# A Minibinder Against an Azospirillum Helix-Turn-Helix Protein

The target is an HTH cro/C1-type domain-containing protein from Azospirillum, possibly represented here by a single domain.

Target sequence: MTAQELIAWRERLGLTQPQAAFALGVSLRGYQKREADGAPIDREAELATRYLEEHPDELPWVLRFTTGRAMRPAGTEGPRATAGVELFSSKEEALSRAFELLAADIRAAPHLRQVGLAGAELDHSKIRALHALQVKTA

Starting binder, 91 residues: QRRRMRLYVEVDENGELRFRFEYDGEVEEFDPDELNNRDTRSLVDWFLSEFLWFLREEPGPPPLRSELLSALSDERRRRRIRRWFRRLRRQ

Computed backbone of the complex, before any changes:
């Protein structure tokens, strides 16, 4: 697979470079070098690109959120996170993280989306409803 | 095995925006003035692709990557994005 074929693959799936690197299980810098230098990718990475094109339901999930709370351990100093984007291999992992954010700050506005063109998503009102349901089963 | 890629916007005590990228235990920090750096640009593109619809005030699917890059070429929109993040910090 050439660098041009890799770029075309990523664009066909509607992925950014960070999303593609995560989906292939490689570092962002390593992925960017493969797109830039024309270095051949190995057979395992080539098979992964074909697999993900045939199985877009296995693409990662992105959690985006806003919050007024610090994202750092208690007692540390420095900048506070006010917005963030996190990638997960599964919807369940992303949802669990969204619940952690809501537990820490009820004003957080988490949103989940599966990467790619299909665009499966859960908005923050749906996530809050699911969070309330999970708390009741405890 | 749980892998996580994370990209945050942080606001420091001076009100300046800082981006923090975390992946595989590695941490990289940068600011919006580094948008012309090719490596940093892809991280900012990803962040904005998830949030740009807030700035457009319209519901719908995220725009294509090329549309986001076009929107970011406008210095006025970049300053508006900075102010938007600063207002979030105040709430």
């Amino acid at each position: 697979m050439t660098a041009q074929e890799l770029i075309a693959w990523r664009e066909r799936l509607g992925l950014t470079q960070p999303q593609a690197a995560f989906a292939l299980g490689v570092s962002l810098r390593g992925y960017q070098k493969r797109e830039a230098d024309g270095a051949p990718i190995d057979r395992e990475a080539e098979l992964a690109t074909r697999y993900l094109e045939e199985h877009p339901d296995e693409l990662p999930w992105v959690l985006r959120f806003t919050t007024g709370r610090a994202m750092r351990p208690a007692g540390t100093e420095g900048p506070r996170a006010t917005a963030g984007v996190e990638l997960f291999s599964s919807k369940e992992e992303a949802l669990s993280r969204a619940f952690e954010l809501l537990a820490a700050d009820i004003r957080a506005a988490p949103h989940l989306r599966q990467v790619g063109l299909a665009g499966a998503e859960l908005d923050h009102s749906k996530i809050r409803a699911l969070h309330a349901l999970q708390v009741k089963t405890a | 095995q749980r892998r996580r890629m994370r990209l945050y916007v942080e606001v420091d005590e001076n009100g300046e925006l800082r981006f923090r990228f975390e992946y595989d235990g590695e941490v990289e920090e940068f600011d919006p003035d580094e948008l012309n750096n090719r490596d940093t640009r892809s991280l900012v593109d990803w962040f904005l692709s998830e949030f740009l619809w807030f700035l457009r005030e319209e519901p719908g699917p995220p725009p294509l990557r090329s549309e986001l890059l076009s929107a970011l070429s406008d210095e006025r929109r970049r300053r508006r994005i900075r102010r938007w993040f600063r207002r979030l910090r105040r709430q």

All structures and effects on binding come from computational prediction, not measurement.

The binder's first strand pairs with a target strand, with backbone hydrogen bonds running from binder Met5, Leu7 and Val9 to target Leu87, Val85, Ala83 and Thr82. Its first helix lies across that strand and the target helix bearing Pro18 and Gln19. Binder Arg3, Met5 and Tyr23 gather around target Phe22. All mutations below are in the binder.

## Round 1: Arg38Pro and Trp46Glu

This pair brings a large predicted loss, with no reliable placement on the target. In the first helix, Arg38 only grazes target Gln32, whereas Trp46 covers target Thr16, Pro18, Gln19, Val85 and Leu87. Glutamate would put a charge on a largely nonpolar patch, and proline could disturb the helix. Either may be responsible.

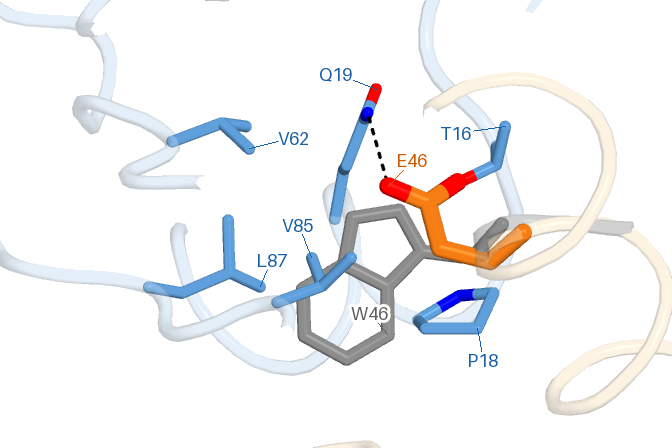
Trp46Glu near target Pro18, Gln19, Val85 and Leu87, with the old side chain gray, the new one orange and target residues blue. Only one of the repeated predictions is pictured each time, with dashes for its possible hydrogen bonds; the description keeps to bonds found in a majority of the models.

## Round 2: Val11Ala

The variant is predicted to bind more weakly than the starting design. Both side chains merely skim the area around target Arg80. Elsewhere, binder Glu28 loses its salt bridge to target Arg29, and binder Tyr23 leaves target Phe22. Valine favors strands more than alanine does, so the cost may be structural.

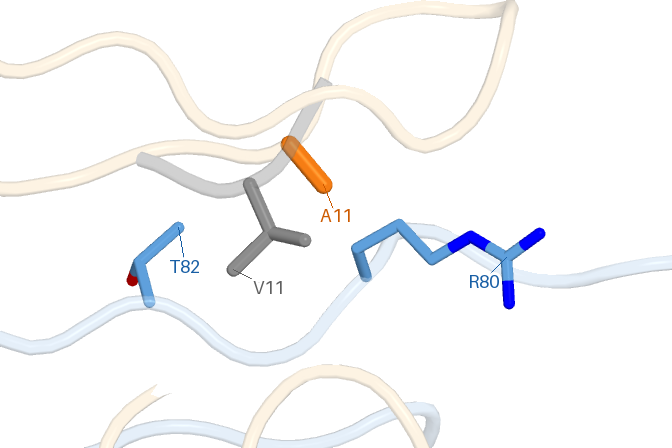
Val11Ala beside target Arg80 and Thr82.

## Round 3: Arg6Tyr and Phe51Glu

The design comes out far behind in the prediction and has no dependable docking position. Strand residue Arg6 lies against target Glu86, though also near the like charge of target Arg97. Helix residue Phe51 rests on target Arg64, Phe65 and Ala83 through Val85. Burying glutamate there is plausibly costly, but the two effects cannot be separated.

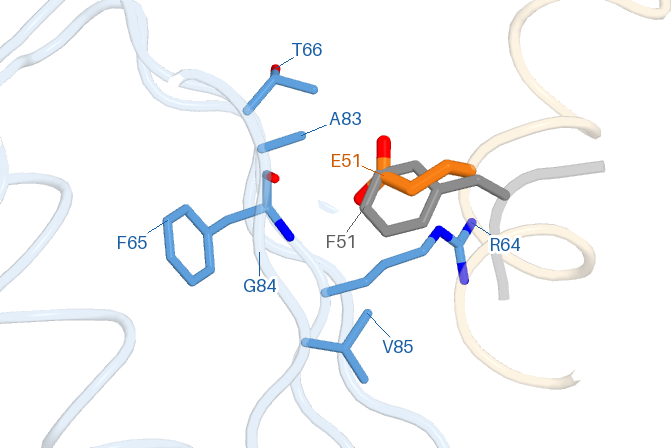
Phe51Glu, overlaid on the earlier pose, with target Arg64, Phe65 and Ala83 through Val85.

## Round 4: Arg38Met and Glu50Leu

Binding is predicted to be much weaker, and no convincing complex forms. Arg38 makes little contact, but Glu50, on the same helix, hydrogen-bonds to target Gln19 and forms a salt bridge with target Arg113. Leucine can do neither, making it the likelier cause.

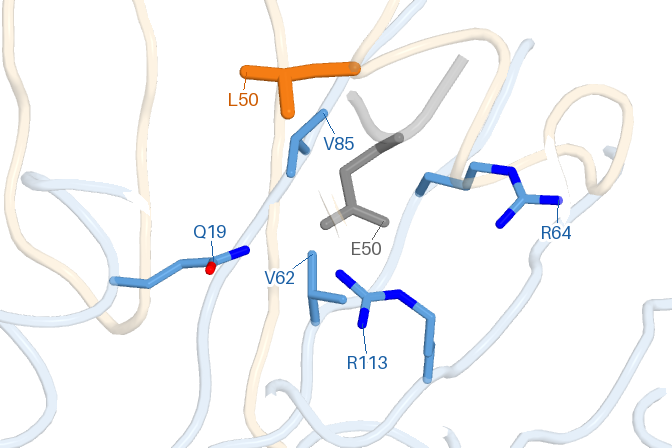
Glu50Leu, overlaid on the earlier pose, among target Gln19, Val62, Val85 and Arg113.

## Round 5: Tyr8Thr and Leu69Pro

This combination outperforms the starting design in silico and becomes the best design so far. Strand residue Tyr8 lies against target Phe65 and Ala81 and hydrogen-bonds to target Glu86; threonine only brushes the surface. Loop position 69 makes no lasting contact either way.

In the binder's second helix, Trp84, Phe85 and Arg89 gain contacts with target Ala83, Ala81 and Met71, respectively. A smaller side chain may let this helix settle closer, or proline may stiffen the loop.

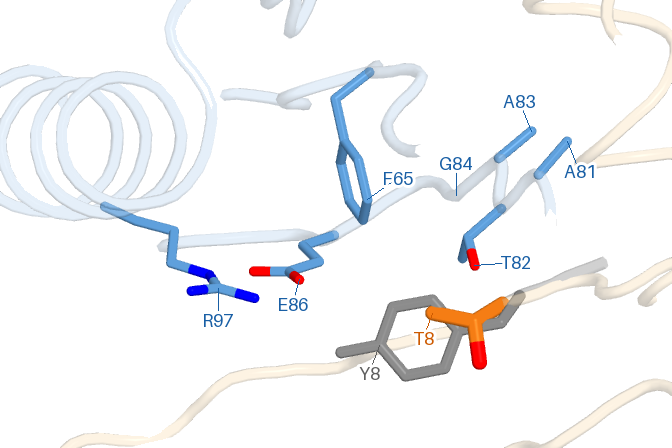
Tyr8Thr near target Phe65, Ala81, Ala83 and Glu86.

## Round 6: Asp24Leu and Leu68Ala

The result is a predicted gain, and both loop mutations are carried forward. Asp24 has no persistent partner, while leucine rests against target Ser27. Position 68 stays clear of the target. Binder Val9 also gains packing against target Ala83, and binder Leu64 against target Glu11. The added surface contact may help, though neither mutation is tested alone.

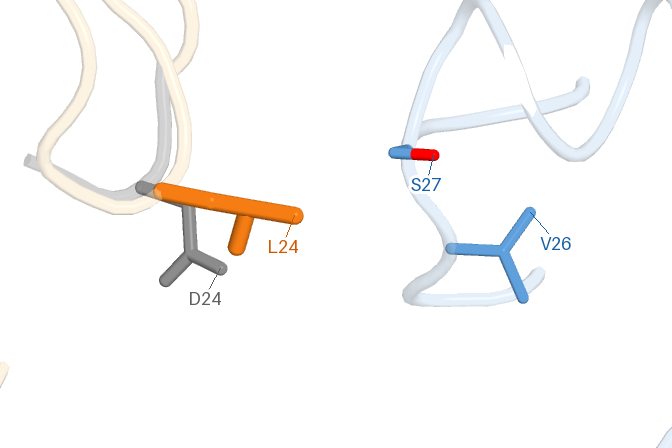
Asp24Leu beside target Val26 and Ser27.

## Round 7: Glu10Gln

The prediction is essentially unchanged, and the mutation is not kept. On the first strand, glutamate lightly touches target Arg80 through Thr82. Glutamine hydrogen-bonds to that threonine, while binder Leu64 loses contact with target Glu11. A new hydrogen bond need not bring a net advantage.

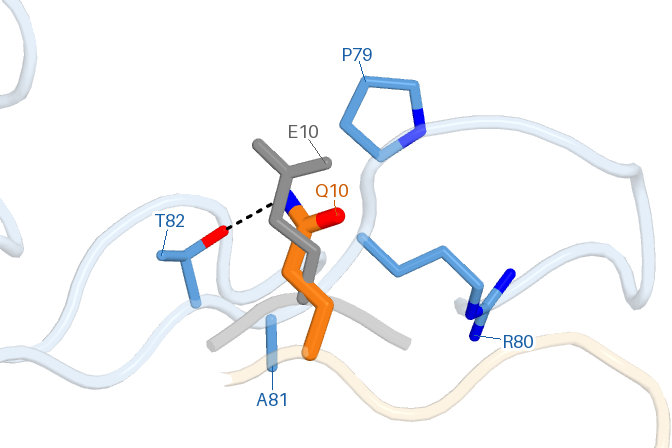
Glu10Gln near target Arg80, Ala81 and Thr82.

## Round 8: Arg4Asp

The variant severely underperforms the best design so far in silico, with no trustworthy pose. Just before the first strand, Arg4 lies against target Phe88 and near target Arg97. Reversing the charge might seem to relieve repulsion, but aspartate is short. Arginine's long contact with the aromatic ring probably matters more.

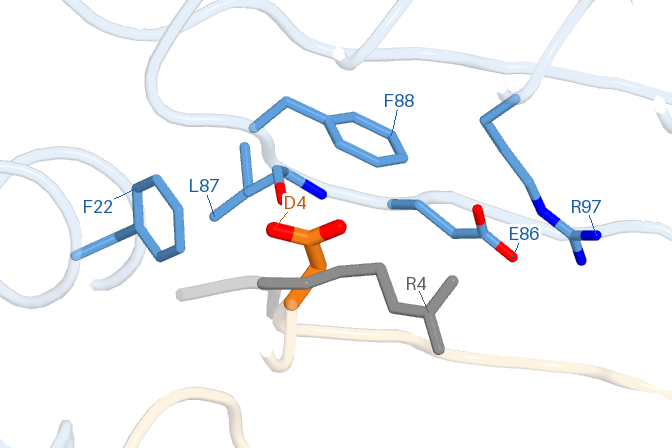
Arg4Asp near target Glu86, Phe88 and Arg97.

## Round 9: Leu7Ile

This isomer swap is predicted to weaken binding. The backbone hydrogen bond to target Val85 survives, but side-chain packing against it disappears. Isoleucine branches closer to the backbone and may fit less well. New contacts from binder Arg2 to target Phe88 and Glu100 evidently do not compensate.

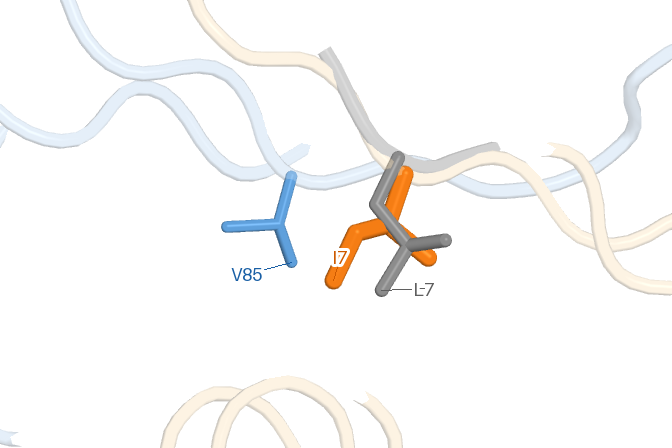
Leu7Ile beside target Val85.

## Round 10: Asn37Gly and Glu50Leu

A large predicted loss follows, leaving the binder's position unresolved. Loop residue Asn37 only skims target Arg29, while replacing Glu50 again removes the polar links to target Gln19 and Arg113. Two losses sharing Glu50Leu strengthen the case against it, although glycine could also loosen the loop.

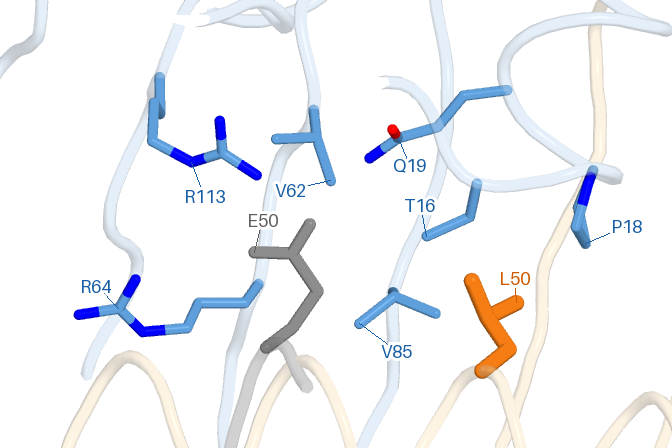
Glu50Leu, overlaid on the earlier pose, with target Gln19, Arg64, Val85 and Arg113.

## Round 11: Arg3Phe and Arg65Thr

These loop mutations put the design far behind in the prediction, without a credible bound arrangement. Arg3 lies along target Phe22 and Gly25 and hydrogen-bonds to target Ser89 and the Phe22 backbone. Phenylalanine offers bulk but no side-chain donors. Binder Arg65 only grazes target Glu11, so position 3 is the stronger suspect.

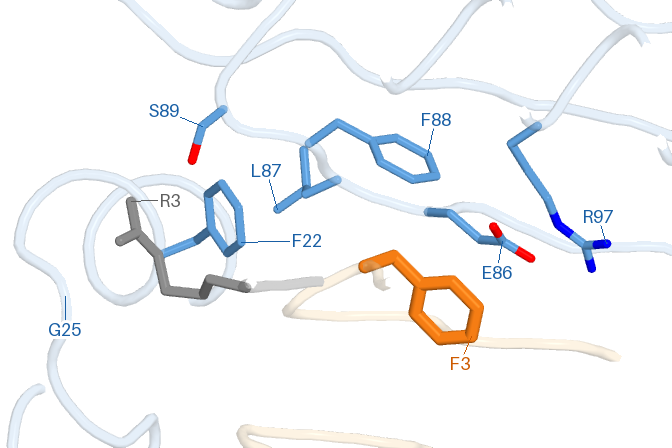
Arg3Phe, overlaid on the earlier pose, near target Phe22, Gly25 and Ser89.

## Round 12: Leu24Phe and Leu64Phe

The pair is predicted to bind much more weakly. At position 24, contact with target Ser27 vanishes. Binder Leu64 touches target Glu11 and makes a backbone hydrogen bond to target Arg10; phenylalanine instead meets target Gly14 and Leu15. Binder Leu7 and Tyr23 also lose packing against target Val85 and Phe22, suggesting that added bulk in the loops shifts the wider interface.

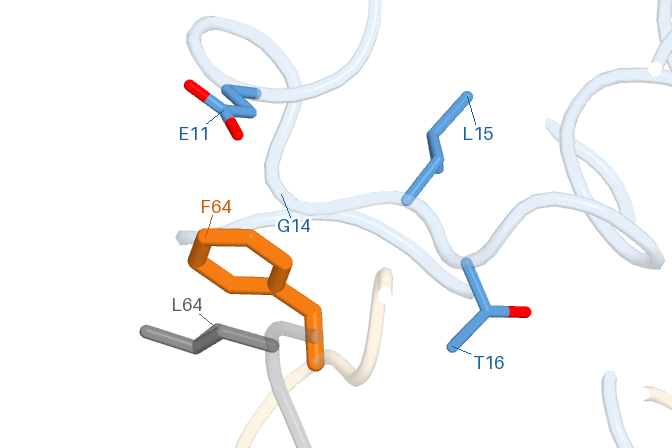
Leu64Phe, with the old binder overlaid on the new pose, near target Glu11, Gly14 and Leu15.

## Round 13: Ser42Gly and Leu43Gln

The predicted loss is large, and no well-defined complex emerges. In the first helix, Ser42 hydrogen-bonds to target Gln32, and Leu43 sits against target Pro18 and Leu28. Glycine removes the hydroxyl and tends to destabilize helices, while glutamine makes a hydrophobic contact polar. Both could contribute.

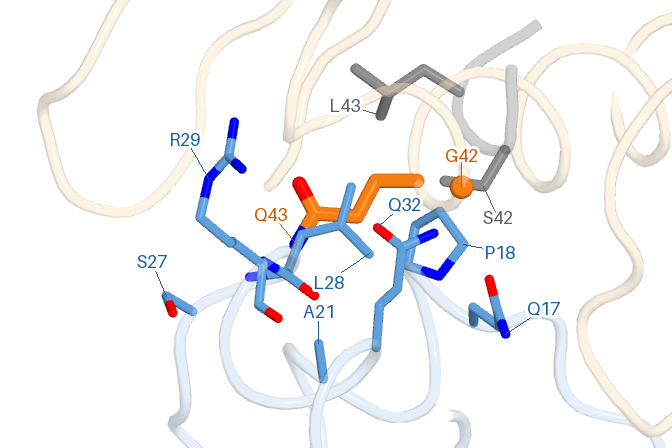
Ser42Gly and Leu43Gln, overlaid on the earlier pose, with target Pro18, Leu28 and Gln32.

## Round 14: Val9Trp

This mutation underperforms badly in silico, and the binder cannot be placed with confidence. Val9 contacts target Ala83 through both its side chain and a backbone hydrogen bond. Tryptophan is probably too large to fit without disrupting the strand pairing.

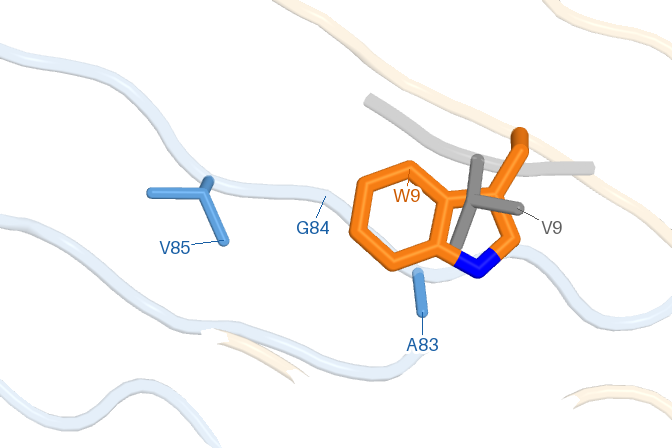
Val9Trp near target Ala83, Gly84 and Val85.

## Round 15: Arg38Tyr

The variant comes out about level in the prediction and is not adopted. Arg38 now makes a backbone hydrogen bond to target Gln32, which tyrosine only brushes. Arginine thus seems dispensable here, supporting Glu50Leu as the main cause in round 4.

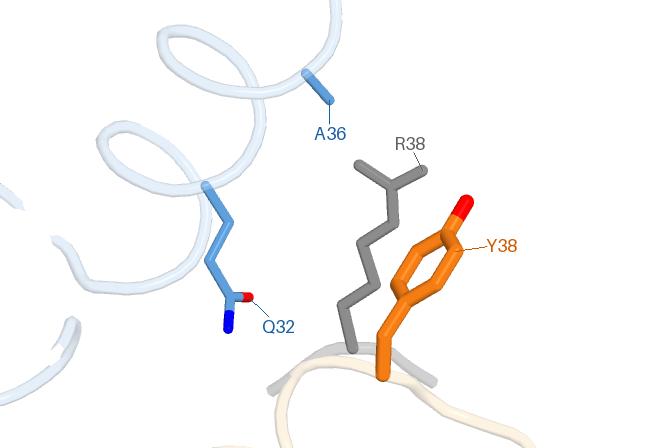
Arg38Tyr near target Gln32 and Ala36.

## Round 16: Leu55Ser

The variant is predicted to bind more tightly and becomes the best design so far. At the end of the first helix, leucine has no sustained target contact, and serine just reaches target Arg64. The benefit appears indirect: binder Phe54 moves from target Arg64 to Arg113, and binder Arg56 gains a salt bridge to target Glu121. Serine may let the helix end rearrange.

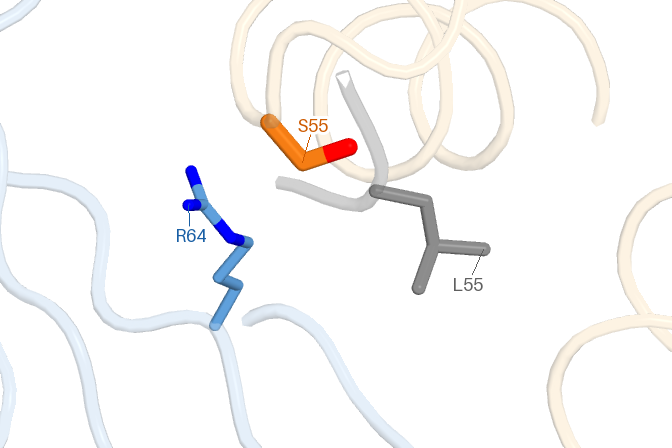
Leu55Ser, with the old binder overlaid on the new pose, beside target Arg64.

## Round 17: Arg78Phe

The design falls behind in the prediction. Neither side chain at this second-helix position maintains contact with the target. Binder Val9 loses packing against target Ala83, while binder Phe47 and Phe85 gain it. These shifts do not clearly explain the loss.

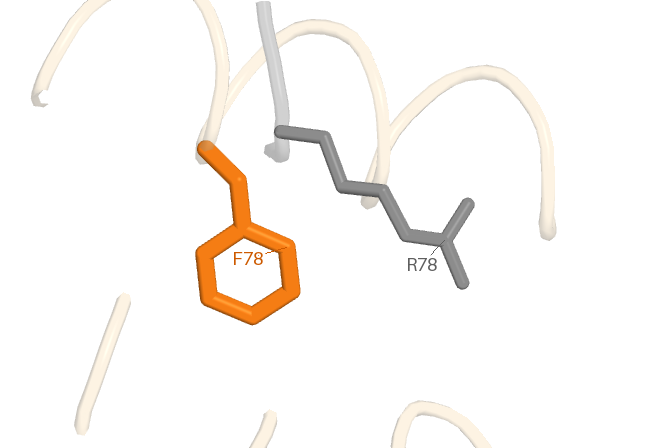
Arg78Phe, with no target residue close enough to be drawn.

## What the target wants from a binder

The best design overall carries Tyr8Thr, Asp24Leu, Leu55Ser, Leu68Ala and Leu69Pro. It is predicted to bind much more tightly than the starting design, with a confidently modelled interface.

Final sequence: QRRRMRLTVEVDENGELRFRFEYLGEVEEFDPDELNNRDTRSLVDWFLSEFLWFSREEPGPPPLRSEAPSALSDERRRRRIRRWFRRLRRQ

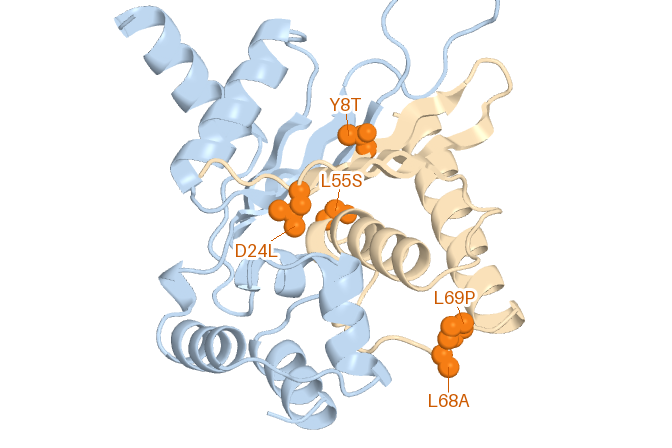
The final complex, with the target pale blue, the binder pale orange and side chains that differ from the start as orange spheres.

The predictions favor a binder strand paired with target Ala83 through Leu87, with leucine at binder position 7 and a compact valine at 9. Just ahead of it, they favor long arginines at 3 and 4, against target Phe22 and Phe88.

On the first helix, the favored pattern is hydrophobic Leu43, Trp46 and Phe51 covering target Pro18, Leu28, Val85 and Leu87, with polar Ser42 and Glu50 meeting target Gln32, Gln19 and Arg113. Evidence for these positions and for Arg3 comes from paired mutations, so their individual shares are uncertain.

Around this core, the predictions favor serine at 55 and, as parts of pairs, threonine at 8 and leucine at 24. Positions 10 and 38 show some tolerance. The changes to avoid are charges on the hydrophobic helix face, loss of the Glu50 carboxylate, aspartate at 4, alanine at 11, and aromatic bulk at 9, at 78, or at 24 and 64 together.